Student: A tryptophan in a loop stands out at this site on the SUKH-4 immunity protein from Micromonosporaceae.

The target sequence is: MLADETQTWQLLRDCDDPDHLEFPADYRQDRANARFNQLAGGLDAAFGGRCLIDRGQDASFHGRIDIPIVASATGRQLTVVISNFGDLAVLAVDNPGVWDDAETAELLHPVDANRIHRALDELGYTLIREDPLWEPYDGTVMYLREHAAKWWERYFDYL

The starting minibinder, 65 residues long, is: MEEVRGPSPDLEEAYQRAQELEPEVLENDLAEVIVDYGGKRFLFIYQISPKGGLLFRVFVEDLNQ

Predicted structure:
Amino acid sequence: MLADETQTWQLLRDCDDPDHLEFPADYRQDRANARFNQLAGGLDAAFGGRCLIDRGQDASFHGRIDIPIVASATGRQLTVVISNFGDLAVLAVDNPGVWDDAETAELLHPVDANRIHRALDELGYTLIREDPLWEPYDGTVMYLREHAAKWWERYFDYL
Amino acid sequence: MEEVRGPSPDLEEAYQRAQELEPEVLENDLAEVIVDYGGKRFLFIYQISPKGGLLFRVFVEDLNQ
């Protein structure tokens, strides 16, 4: 599913369970790993075996798949980041936090975007907007509010 | 120095300048570019691999001293 900004906010608020900071209540590590491995294999195949895959789950961050400059249609790095929560995925040009959503849309080639969107959708991931993630965290986890966190840290923290 | 916390006009300008510079190779297949802009120092860390270099992390600090 490709979420717009309103749908992104609904998901960020709905997944924000103060009792589960790193893994959702129904988390199954074997299923999450298997699905991520299928995504990584599919993206790697779509981009000519050139992807770099980070399976080093940490905190709320599940994994990361990088498409290097030699593989993308524009010659720019593409990065897919997966959360442990809500089937949430982010697609960034270069690295998360570099470009806003309007700039990302301009820098992202439609062929590459369609390949990535299809791979995520076929596996049940939801691609969300990145801009809301850089807003100050104002959810239900008091530790994050007290430490001036961003919504990014709620779902994609990887210390 | 701390990791950048989202897009900003200063980060965008610094990154555009960084892309014109040759990264300095570090240990452990890393390389860096430093750009001073807007009273801040931006550190762009790349991971070097056989599949090409990847922007891996971006850090920032104030130069107000």

How do they meet?

Tutor: The structures and outcomes here are all computed predictions, plausible but untested by experiment. That tryptophan is the target's Trp99, and the binder's Pro7, Glu12 and Tyr15 rest against it. The binder's fourth strand lies along target Arg64, Asp66 and Gln77.

Student: Round one changes the binder with R5E and L54I. What happens?

Tutor: The pair scores below the start. In the binder's opening loop, Arg5 forms a salt bridge with target Glu153, which glutamate would likely repel. On the fourth strand, Leu54 nestles among target Leu52, Asp66, Pro68 and Gln77. The variant cannot be placed reliably, and either change could be responsible.

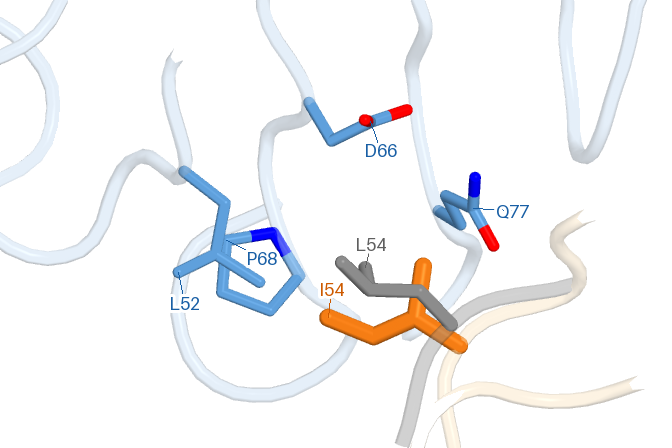
L54I overlaid on the earlier pose, with the old side chain gray, the new one orange, and target Leu52, Asp66, Pro68 and Gln77 blue. Each close-up shows one of several predicted models, with close polar atoms joined by dashes; some don't hold up in repeat predictions, and the text doesn't count them.

Student: What about Y15F with L55Q?

Tutor: The calculation disfavors them. Phenylalanine lacks the hydroxyl with which Tyr15, in the binder's first helix, hydrogen-bonds to target Asp94. Glutamine puts a polar group where Leu55 leans on target Asn95. Their new contacts are too uncertain to describe.

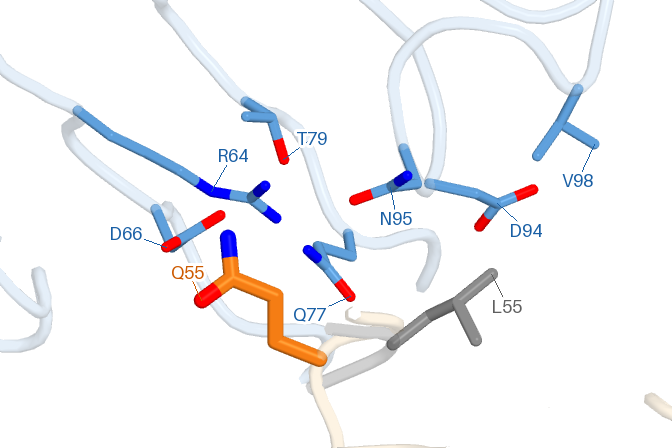
L55Q overlaid on the earlier pose, near target Arg64, Gln77 and Asn95.

Student: And G6V alone?

Tutor: It is predicted to bind more weakly. Gly6, in the opening loop, only grazes target Gly97 and Trp134, and valine leaves no dependable pose. Perhaps the loop needs glycine's small size or backbone freedom.

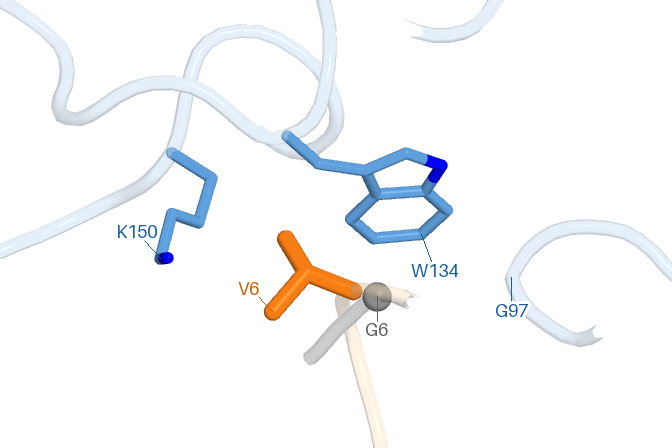
G6V overlaid on the earlier pose, near target Gly97, Trp134 and Lys150.

Student: How do Y15F and K51R fare together?

Tutor: They score about level with the start, which is retained. The binder sits differently, however. Its loop residue 51 leaves target Arg50 for a salt bridge with Asp131, while its Phe15 meets target Leu159, away from Trp99. Similar scores can hide different interfaces.

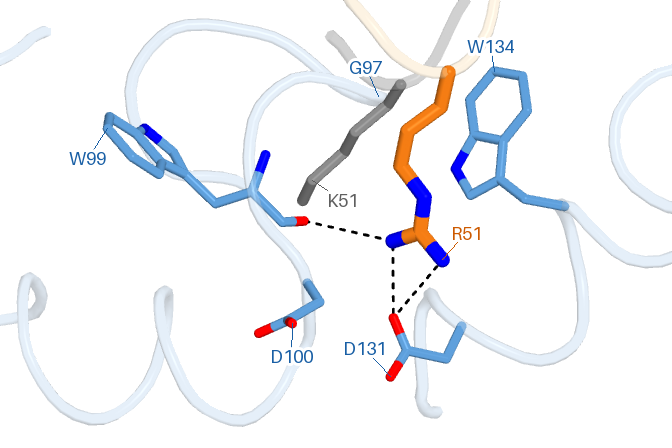
K51R with the old binder overlaid on the new pose, near target Trp99, Asp131 and Trp134.

Student: What does P7I do?

Tutor: It is predicted to be deleterious. Pro7 fits against target Gly97, Trp99, Asp100 and Trp134, whereas the isoleucine variant has no clear placement. Proline's compact ring probably suits the tryptophans while stiffening the loop.

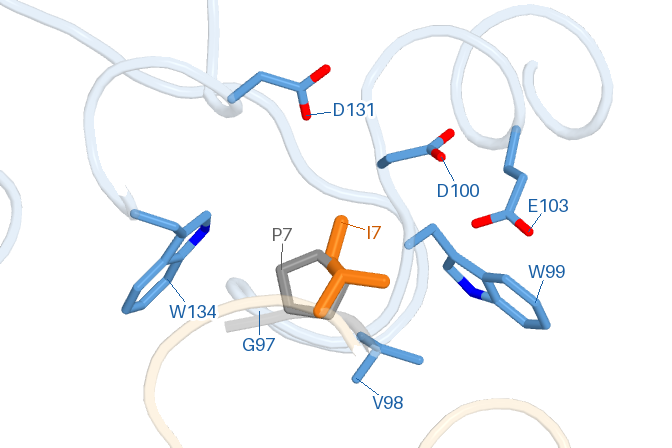
P7I overlaid on the earlier pose, near target Trp99, Asp100 and Trp134.

Student: Round six pairs G6N with L54V.

Tutor: That is inferior by the score, with an uncertain pose. Valine may be too short to reach Leu54's partners, such as target Leu52 and Pro68, but losing the glycine could also explain it.

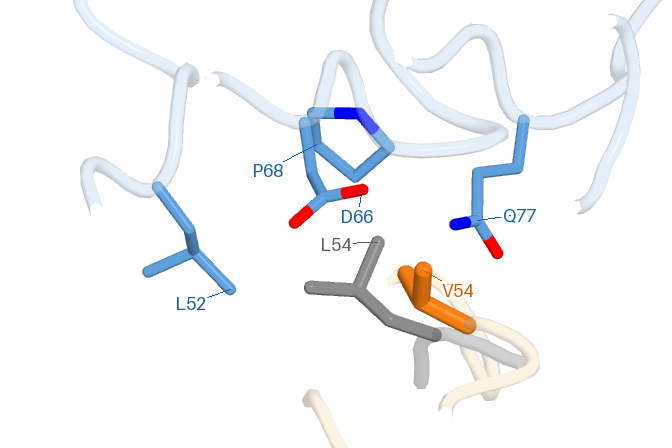
L54V overlaid on the earlier pose, near target Leu52, Asp66, Pro68 and Gln77.

Student: What about L55Y?

Tutor: It scores below the start. Leu55 makes backbone hydrogen bonds to target Arg64 and Gln77. A bulky ring might disturb that close approach, though there is no trustworthy pose to show it.

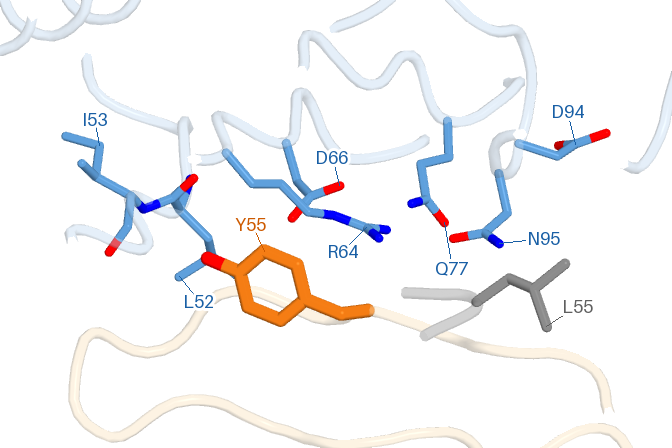
L55Y overlaid on the earlier pose, near target Arg64, Gln77 and Asn95.

Student: And G6L?

Tutor: Weaker binding is predicted, and the light contact with target Gly97 and Trp134 gives way to an unresolved arrangement. Leucine branches farther from the backbone than valine, so the difficulty seems broader than valine's shape.

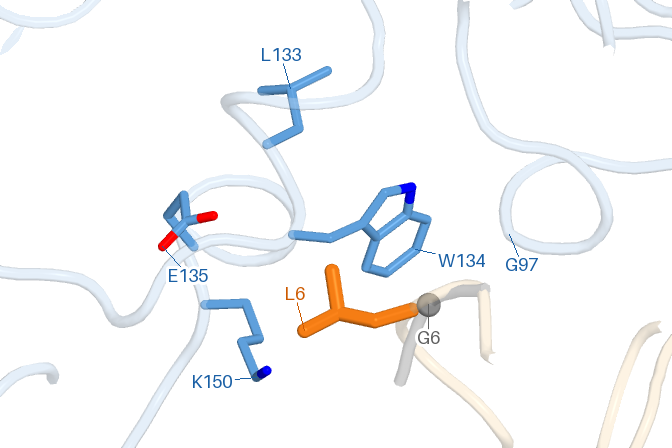
G6L overlaid on the earlier pose, near target Gly97, Trp134 and Lys150.

Student: What comes of E12K?

Tutor: It is predicted to bind far more tightly and becomes the best design so far. Glu12, in the first helix, holds a negative charge near target Glu103. Lysine keeps the contact with Trp99 and forms a salt bridge with Glu103, apparently turning repulsion into attraction.

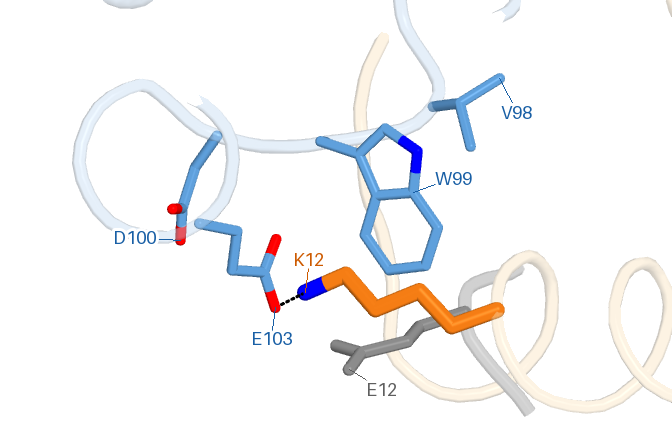
E12K beside target Trp99 and Glu103.

Student: Building on Lys12, what do E3K and F56S do?

Tutor: They are favored by the calculation, and both carry forward. In the opening loop, Glu3 merely brushes target Tyr158, while Lys3 hydrogen-bonds to its backbone and pairs with target Asp157. On the fourth strand, Ser56 loses Phe56's backbone hydrogen bond to target Arg64. The binder's Lys51 also gains hydrogen bonding to the target backbone and leaves Val70. The new salt bridge is a plausible cause, but neither change is isolated.

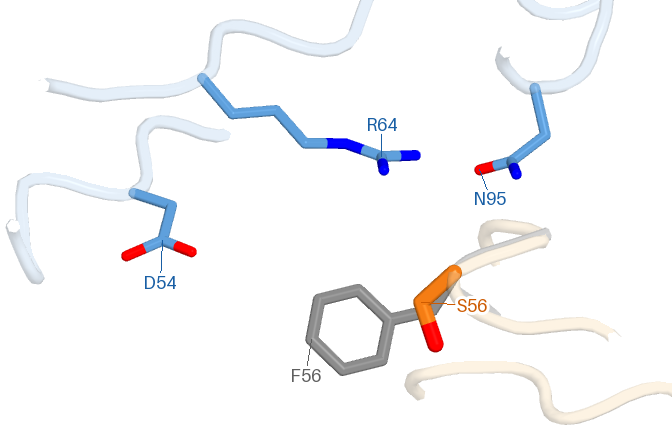
F56S beside target Asp54, Arg64 and Asn95.

Student: How about R5D with L55F?

Tutor: They score below the best design so far. Asp5 loses arginine's salt bridge to target Glu153 and its hydrogen bonds to Ala148 and Lys150. Phe55 keeps leucine's contacts and adds target Asp94, so I suspect the loss of Arg5, without clearing the ring.

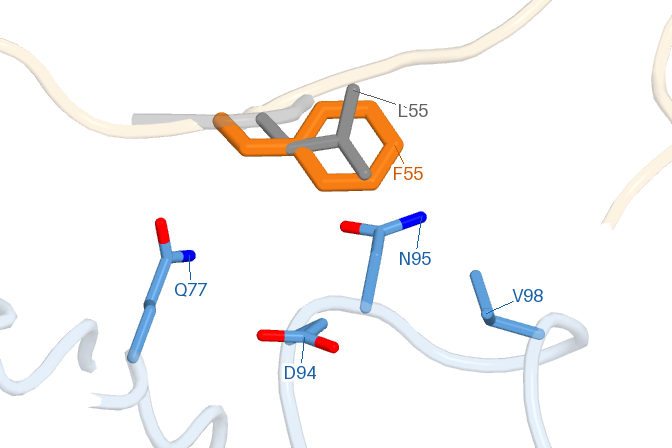
L55F beside target Gln77, Asp94 and Asn95.

Student: Round twelve brings K12R and S56E.

Tutor: Together they are predicted to be deleterious. Arg12 keeps lysine's contacts with target Trp99 and Glu103, and Glu56 regains a backbone hydrogen bond to target Arg64, so the contacts do not explain it. Repulsion from target Asp66 is one possibility.

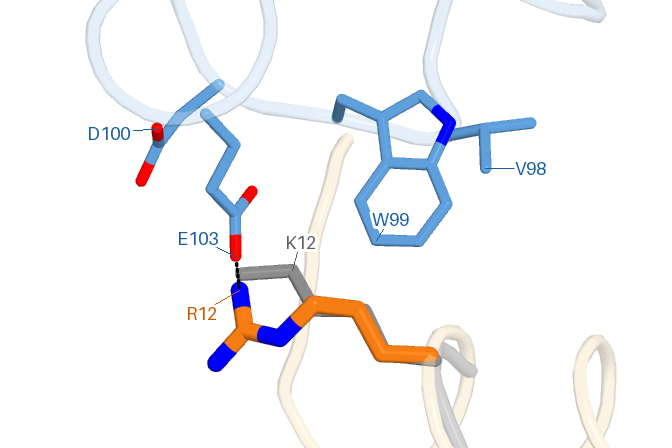
K12R beside target Trp99 and Glu103.

Student: And P7T with K51R?

Tutor: That variant is far inferior by the score and cannot be positioned with confidence. It replaces both the proline against the target's tryptophans and the lysine bonded to the backbone of target Gly49 and Cys51. The P7I result makes the proline a suspect, though arginine may contribute.

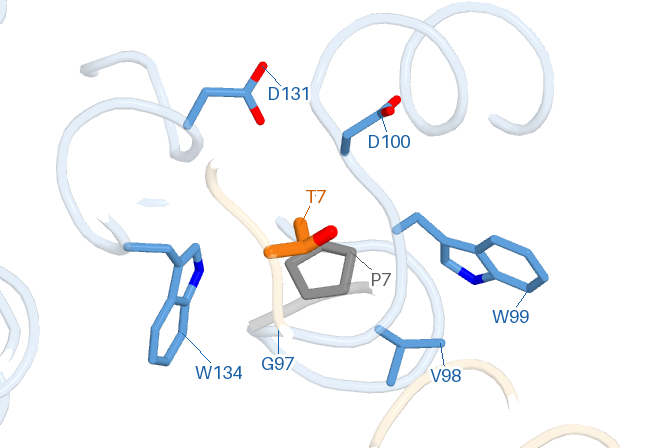
P7T beside target Gly97, Trp99 and Trp134.

Student: What happens with K51D and S56K?

Tutor: The pair scores above the best design so far and takes its place. Lys51 lies against target Arg50, positive beside positive. Asp51 gives up lysine's hydrogen bonds but forms a salt bridge with Arg50 and touches target Pro68 and Val70. Where Ser56 makes little contact, Lys56 reaches target Asp66 for a salt bridge, despite the positive Arg64 nearby. Either pairing, or both, may account for the gain.

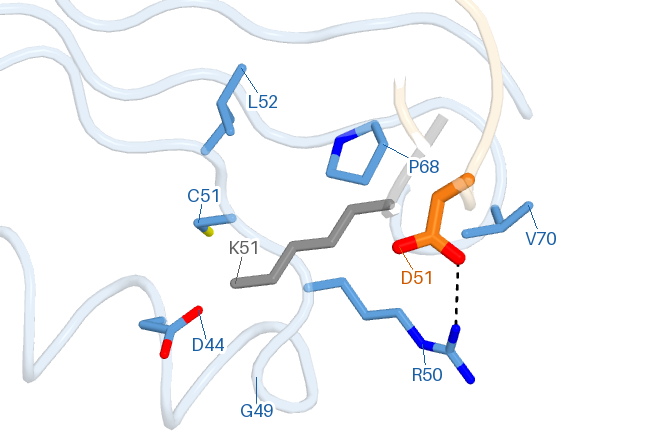
K51D beside target Arg50, Pro68 and Val70.

Student: What about L11K and Q47R on that design?

Tutor: Much weaker binding is predicted, with no reliable pose. Leu11, in the first helix, skims target Gly97 and Val98, and Gln47, on the third strand, rests on target Leu52. Both changes bring charge toward nonpolar groups, which may be costly.

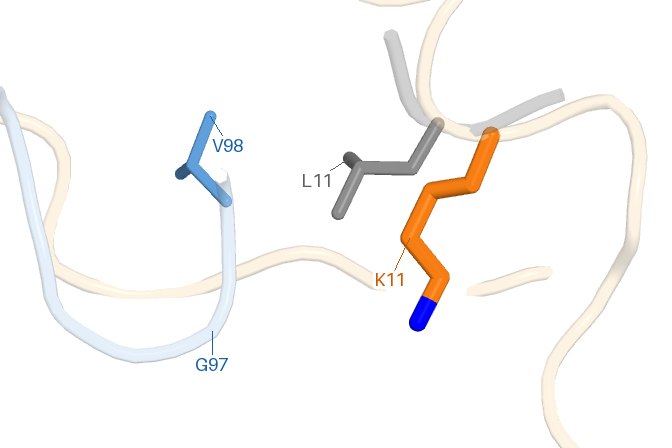
L11K overlaid on the earlier pose, near target Gly97 and Val98.

Student: How do K3E and K56Q fare?

Tutor: They are predicted to be neutral, and neither is kept. Glu3 loses hold of target Asp157 and Tyr158. Gln56 trades the salt bridge with target Asp66 for a hydrogen bond and adds a backbone bond to Arg64. Either both lysines are dispensable, or a gain offsets a loss.

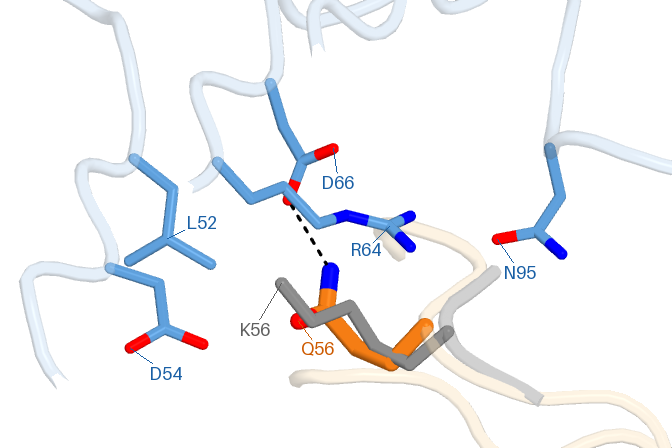
K56Q beside target Arg64 and Asp66.

Student: And K3E with L55I?

Tutor: This combination is disfavored. Glu3 again lets go of the target, while Ile55 keeps leucine's contacts. Elsewhere, binder Arg5 loses its salt bridge to target Glu153, and binder Tyr15 parts from Trp99. Isoleucine's branching may shift the binder, but its share of the effect is unknown.

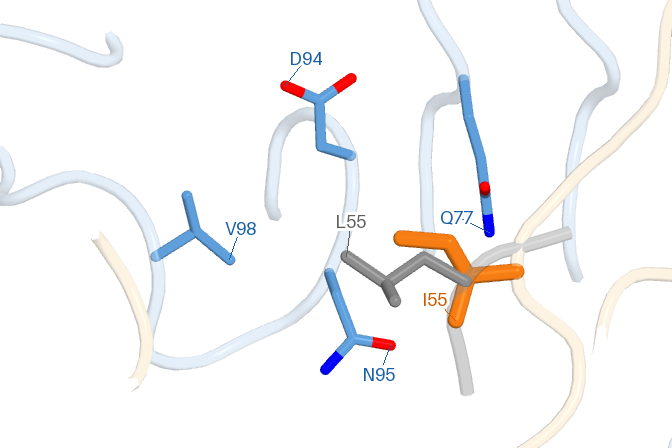
L55I beside target Gln77, Asp94 and Asn95.

Student: What does G6P do?

Tutor: It scores far below the best design so far. Like glycine, proline hardly touches target Trp134, but binder Lys3 loses target Asp157 and Tyr158, and binder Arg5 loses its hydrogen bond to Ala148. New contacts from the binder's Leu11 and Lys56 do not compensate. Proline's restricted backbone probably reshapes the loop, consistent with every other replacement of Gly6.

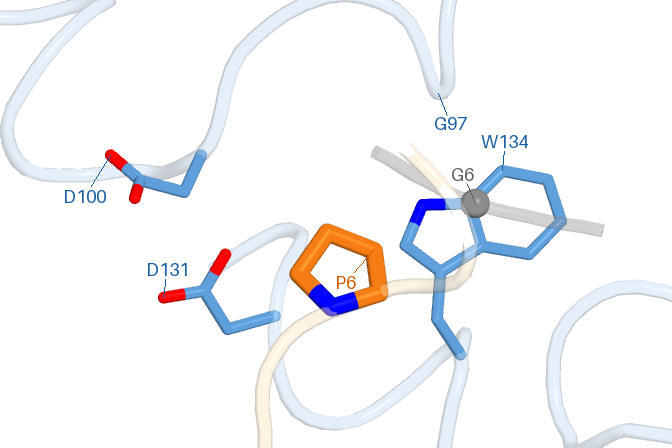
G6P beside target Gly97, Asp100 and Trp134.

Student: Which design is best overall?

Tutor: The one from round fourteen, which differs from the start by E3K, E12K, K51D and F56K. It scores far above the start, and its interface is predicted with confidence.

Its sequence is: MEKVRGPSPDLKEAYQRAQELEPEVLENDLAEVIVDYGGKRFLFIYQISPDGGLLKRVFVEDLNQ

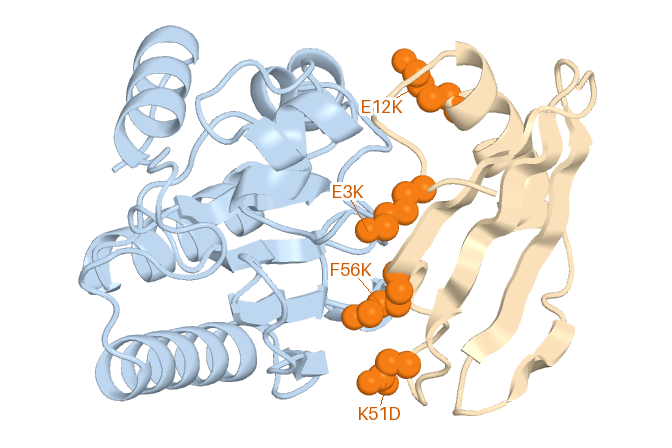
The whole final complex, with the target pale blue, the binder pale orange and the side chains that differ from the start as orange spheres.

Student: So what does this target want from a binder?

Tutor: The predictions favor matching charges locally. The clearest case is binder Lys12 opposite target Glu103. Support from paired changes extends to Arg5 opposite target Glu153, Asp51 opposite target Arg50, and lysine or perhaps glutamine at 56 facing target Asp66. Lys3 opposite target Asp157 is less certain.

They also favor keeping the binder's Gly6 and Pro7 beside the target's tryptophans, with Tyr15 against Trp99 and Leu54 and Leu55 seating the fourth strand. They disfavor replacing that glycine or proline, putting an acid at binder position 5 or an aromatic ring at 55, and adding positive charges at 11 and 47 together.